Engineer: The target is a peptidase metallopeptidase domain-containing protein from unclassified Gemmatimonadota.

Target sequence: MVLLARSEIRRRIRASAGLTYLNDIVAASSDSGLHRWDNRRARPVRVYLTAGTVANFQPAFLDAVRSAFQGWEQAGVPVRFALDADSASAEVRFQWRIQFEGERTGQTDLEWDDDGRLTSGVVTLATFDPKGQPLTPDDLRVMAMHEIGHLIGLDHSHDPGDLMYAAPKVRELSPRDIATAQLLYQLAPGTLRAGG

Starting nanobody, numbered sequentially: QVQLVESGGGLVQPGGSLRLSCAASGSTRNINTMGWYRQAPGEQRESVASMDYYGYTDYADSVKGRFTISRDNAKNTVALQMNSLKPEDTAVYYCHAKRIPFGDPYDYWGQGTQVTVSS

The two are predicted to dock like this:
Amino acid sequence: MVLLARSEIRRRIRASAGLTYLNDIVAASSDSGLHRWDNRRARPVRVYLTAGTVANFQPAFLDAVRSAFQGWEQAGVPVRFALDADSASAEVRFQWRIQFEGERTGQTDLEWDDDGRLTSGVVTLATFDPKGQPLTPDDLRVMAMHEIGHLIGLDHSHDPGDLMYAAPKVRELSPRDIATAQLLYQLAPGTLRAGG
Amino acid sequence: QVQLVESGGGLVQPGGSLRLSCAASGSTRNINTMGWYRQAPGEQRESVASMDYYGYTDYADSVKGRFTISRDNAKNTVALQMNSLKPEDTAVYYCHAKRIPFGDPYDYWGQGTQVTVSS
């Protein structure tokens, strides 16, 4: 029974190749599987989003993050986010830092359960790029949209035309970003490894 | 809990290469960052290289261009390819793994493996 369900999920992922990059996500994952939020339309994911105290933080960065969340919701991802949770009740927390040491401007750290359902996360956003240049609010929106892609369960695309490329070259979600997220949320989470 | 086991240390001449490997076992779900620290006698333990779940790397300035970290999420392994080794790279190298800091943040450490660079 489980092998047949996994087999069908693997078939759908293979058939989607080129239109999505979900096959690459599965190949890179720790359990060769899918990790996503479950049943979060009626029960929003609670997010602690507050102002930073680091250099170049601007109140407009909070609006940029809200816009980034809206972008994924408008793409039809069936997860709602409540961005006004306090720290104690939050399932997801945003943090601010000046800069990352490596070639990145954001980081997403996730937890998931044995069934692949996401349970918590931390998103860290820089206010300066790796070259030391201050980020604008629109730069921050793009970076946040990429990190929220990780937060909803995506990994990197290998196509620079996609927002989920490791070093994004575009400023909006591509059709492949949208199709990949939509397919992910049509499939049961968890490992796709044939039994152990 | 998570157990980390290092291998690949040893004695090597200056300019030589070594490859360290580390395998994680136990409750390895949700390990976000894996990497390497080192400690020479009388020194503080320092970060050498790390890689997060999505493949982003950080390197100490002293090893950039000479060391390369790699990670296999499916096998819960991390490796450090060390090229152009110098006497100042001599240290005990510790595998490190970290879960997220929000939930139940743990740093996990291996027992260490000795790397000695001398002629």

Analyst: All structures and binding changes here are computed predictions, not measurements.

Engineer: The first design is Arg29→Lys in the binder's CDR1. The arginine salt-bridges target Asp114, lies against Trp112 through Asp114, and hydrogen-bonds to Trp112's backbone. Is predicted binding tighter or looser?

Analyst: Much looser, with no reliable pose. Lysine keeps the charge, so arginine's broad, hydrogen-bonding guanidinium group probably matters too.

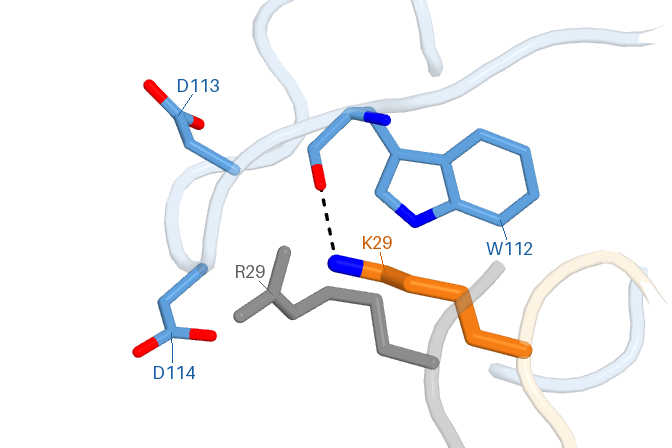
Arg29→Lys beside target Trp112, Asp113 and Asp114, with the old side chain gray, the new one orange and the target blue. In every panel, a dashed line is a polar contact in that particular model; only those that persist from model to model count as bonds in the text.

Engineer: Binder Tyr54, in CDR2, rests on target Thr108, His150 and Asp155. How does Tyr54→Phe rank against the parent sequence?

Analyst: Far below it, and the model cannot place the binder confidently. Only the hydroxyl is removed, which suggests this polar patch prefers a polar-tipped ring.

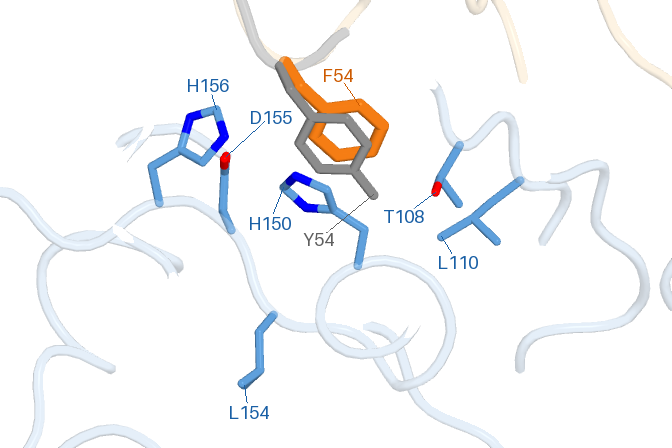
Tyr54→Phe overlaid on the earlier pose, near target Thr108, His150 and Asp155.

Engineer: Binder Thr28, in CDR1, has no consistent target contact. Does predicted binding get worse or better with Thr28→Ser?

Analyst: Better, so this becomes the parent sequence. Serine has no consistent contact either. Binder Asn30 now meets target Trp112, and binder Ala74's backbone hydrogen-bonds to target Arg193. Meanwhile, binder Tyr56 loses its bond to target His146, and binder Asn73 leaves target Ser30. The benefit may be an indirect loop adjustment.

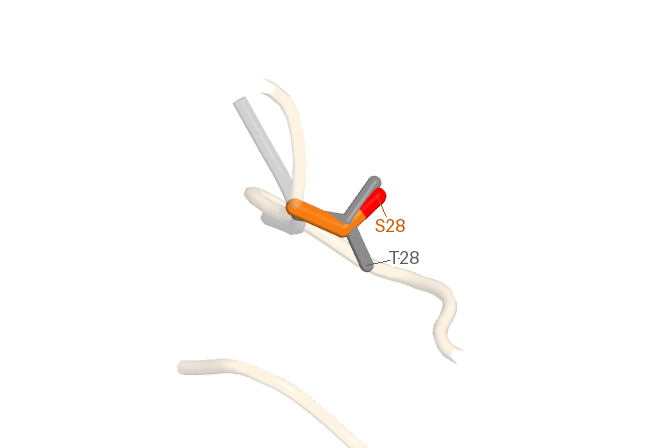
Thr28→Ser, with no target residue close enough to draw.

Engineer: Binder Phe102, in CDR3, lies along target Ala90 through Arg93. Which way does Phe102→Tyr push binding?

Analyst: Sharply downward in the prediction, leaving no dependable pose. The added hydroxyl may be hard to accommodate against that stretch.

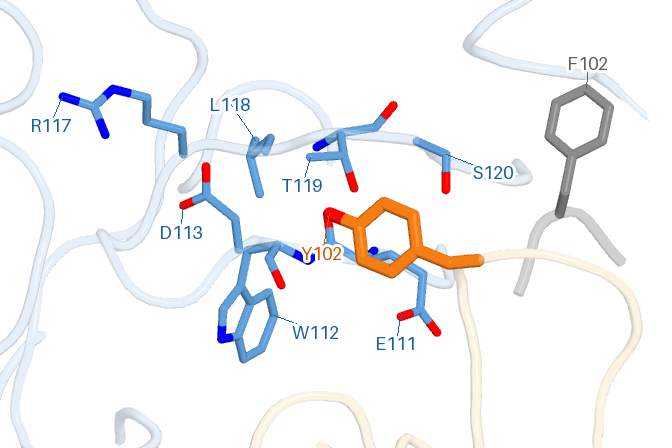
Phe102→Tyr overlaid on the earlier pose, with target residues including Glu111, Trp112 and Ser120.

Engineer: Binder Tyr54 now contacts target His150 and Asp155. Tyr54→His would impair recognition. True?

Analyst: True, recognition is predicted to weaken. Histidine hydrogen-bonds to target His150, Asp155 and the Thr108 backbone, and its own backbone bonds to target His156. Those bonds apparently cannot replace the fit of the larger ring.

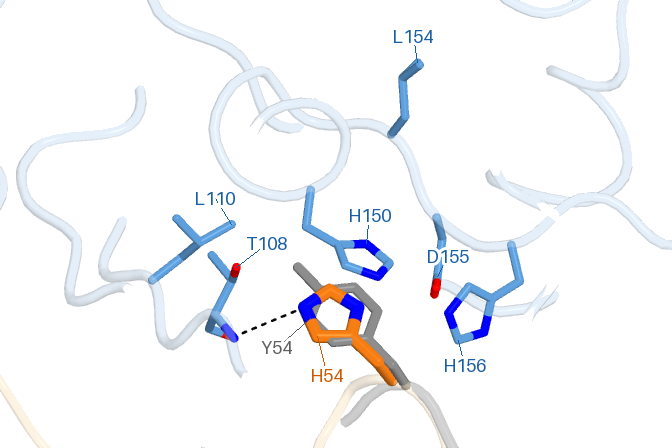
Tyr54→His among target Thr108, His150, Asp155 and His156.

Engineer: In this parent, binder Arg29 engages target Asp114 through packing, a salt bridge and a hydrogen bond to its backbone. Is Arg29→Tyr tighter or looser?

Analyst: Far looser, by prediction. Tyrosine settles against target Asp31 instead. Binder Ile100 gains a backbone bond to target Glu111, but that seemingly cannot offset losing Asp114.

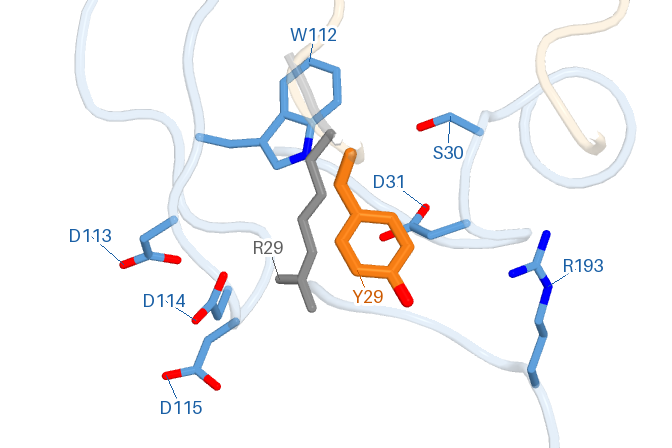
Arg29→Tyr near target Asp31, Trp112 and Asp114.

Engineer: Where does Tyr54→Phe rank with Ser28 present, given the binder tyrosine's packing against target His150 and Asp155?

Analyst: Far below the parent sequence again, without a trustworthy pose. The hydroxyl seems important in both backgrounds, although no specific hydrogen bond explains why.

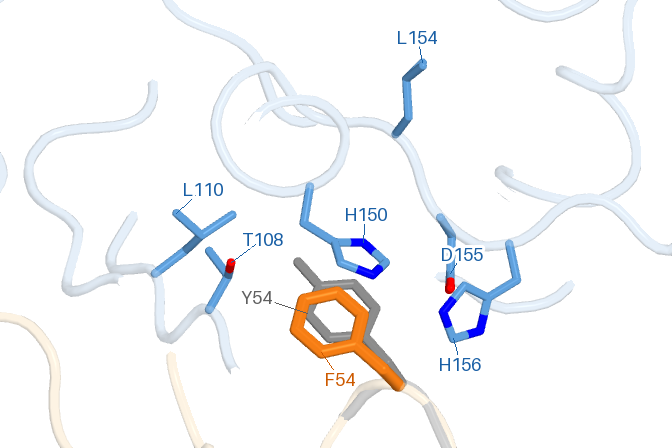
Tyr54→Phe overlaid on the earlier pose, beside target His150, Asp155 and His156.

Engineer: Binder Asp52, in CDR2, forms a salt bridge with target Arg104. Is binding worse or better with Asp52→Trp?

Analyst: Much worse, most likely, as no convincing complex emerges. Tryptophan removes the charge and adds bulk, and either could be responsible.

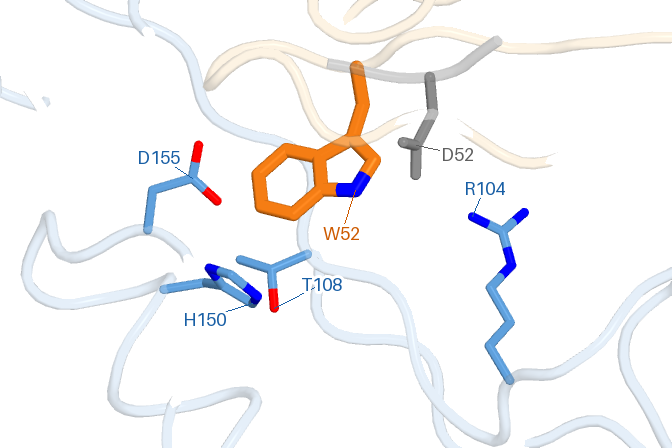
Asp52→Trp near target Arg104, Thr108, His150 and Asp155.

Engineer: Binder Asn30, in CDR1, touches target Glu111 and Trp112 and hydrogen-bonds to the latter's backbone. In which direction does Asn30→Tyr move binding?

Analyst: Steeply downward, the model predicts, and the pose becomes uncertain. A large ring may not fit so close to the target strand.

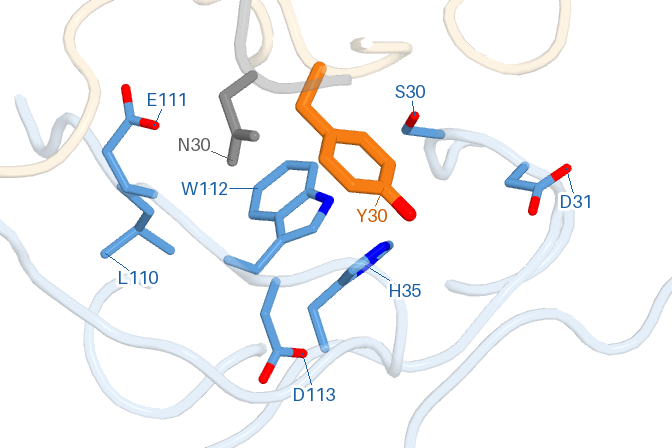
Asn30→Tyr overlaid on the earlier pose, near target Leu110, Glu111 and Trp112.

Engineer: Arg29→Glu replaces the binder's salt-bridge partner for target Asp114. It would impair recognition: true?

Analyst: True, and severely in the prediction, with no settled pose. Glutamate probably faces repulsion from target Asp113 and Asp114.

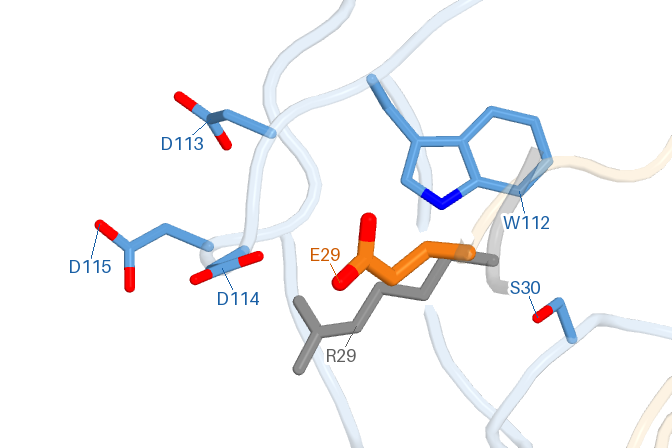
Arg29→Glu overlaid on the earlier pose, beside target Asp113, Asp114 and Asp115.

Engineer: Tyr54→Lys replaces the binder ring lying on target His150 and Asp155. Tighter or looser?

Analyst: Predicted to be much looser, with no credible placement. Lysine could in principle pair with target Asp155, but this site appears to need both tyrosine's shape and its polarity.

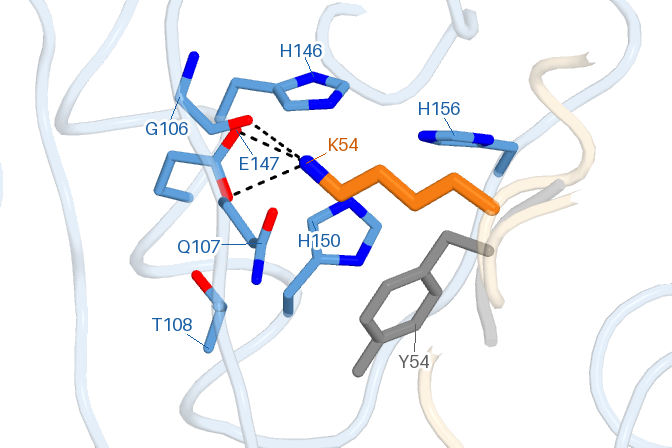
Tyr54→Lys near target His146, Glu147, His150 and His156.

Engineer: Binder Ile31, in CDR1, makes no persistent target contact. How does Ile31→Thr rank?

Analyst: Above the parent sequence in the prediction, so it is kept alongside Ser28. Threonine nestles against target Leu110 and Trp112, bonding to Leu110's backbone through both its side chain and its main chain. Binder Arg29 gains a main-chain bond with target Trp112, while binder Asn30 lets go of that residue. A small hydroxyl-bearing side chain probably helps the loop pair with the strand's edge.

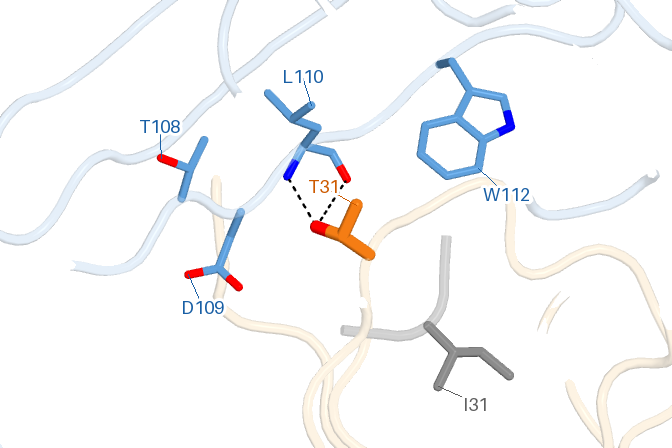
Ile31→Thr near target Leu110 and Trp112, with the old binder overlaid on the new pose.

Engineer: Binder Pro101, in CDR3, only grazes target Arg93 and Val122. Does Pro101→Arg make binding worse or better?

Analyst: Far worse, most likely. Arginine contacts target Glu111, but binder Arg29 and Thr31 lose their main-chain pairing with the target. Proline's rigidity may help position the binder despite its minimal contact.

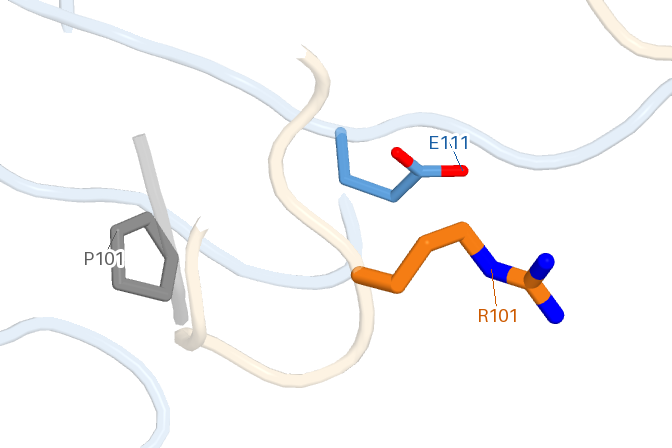
Pro101→Arg beside target Glu111, with the old binder overlaid on the new pose.

Engineer: Binder Phe102 now covers target Ala90 through Arg93, Ser120 and Val122. Which way does Phe102→Leu push binding?

Analyst: Upward, by prediction, and the substitution joins the parent sequence. Leucine sits against target Glu91, Val92 and Ser120, and its backbone hydrogen-bonds to target Arg93. Binder Tyr56 also gains packing on target Ala166. Considering the tyrosine result, a compact nonpolar side chain seems to fit best.

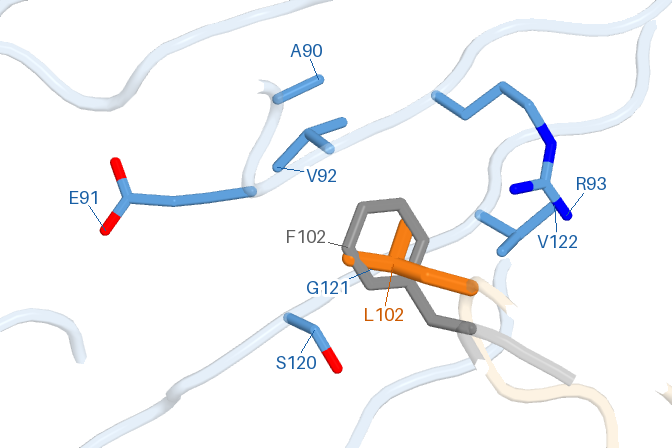
Phe102→Leu among target Glu91, Val92, Arg93 and Ser120.

Engineer: Binder Arg29 now lies along target Trp112 through Asp114, bonding to Trp112's backbone and salt-bridging Asp114. Arg29→Phe would impair recognition. True?

Analyst: True, the predicted loss is large. Phenylalanine merely brushes target Trp112. It can supply neither the salt bridge nor the side-chain hydrogen bond, which likely explains the drop.

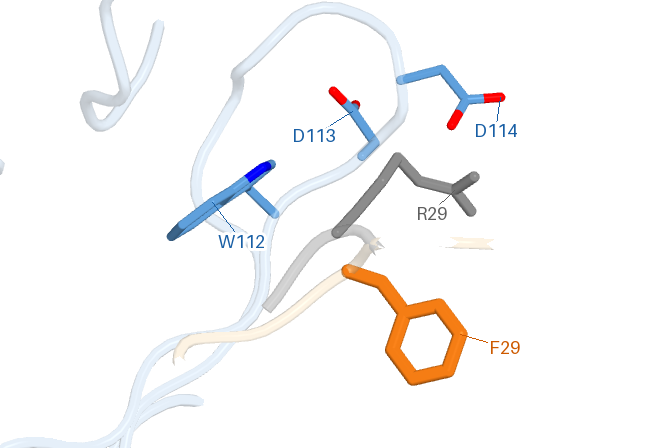
Arg29→Phe beside target Trp112, Asp113 and Asp114.

Engineer: Which design is best overall?

Analyst: The one combining Thr28→Ser, Ile31→Thr and Phe102→Leu. It is predicted to bind far better than the start, with a confidently modelled interface.

Final sequence: QVQLVESGGGLVQPGGSLRLSCAASGSSRNTNTMGWYRQAPGEQRESVASMDYYGYTDYADSVKGRFTISRDNAKNTVALQMNSLKPEDTAVYYCHAKRIPLGDPYDYWGQGTQVTVSS

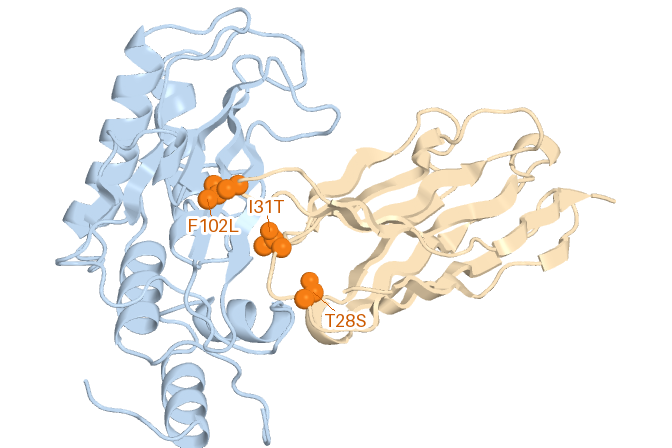
The final complex, with the target pale blue, the binder pale orange and the substituted side chains as orange spheres.

Engineer: What does this target want from a binder?

Analyst: In CDR1, the predictions favor Arg29 against target Asp114, a small polar Thr31 along the Leu110 backbone, and serine at 28. In CDR2, they favor Tyr54 on target His150 and Asp155, and acidic Asp52 opposite target Arg104. In CDR3, they favor rigid Pro101 and compact, nonpolar Leu102 near target Val92. Binder Tyr53, Tyr56 and Arg99 also contribute contacts, but their alternatives are untested.

The predictions disfavor bulky rings at binder positions 30 and 52, arginine at 101, tyrosine at 102, and every replacement tried for Arg29 or Tyr54, even the conservative ones.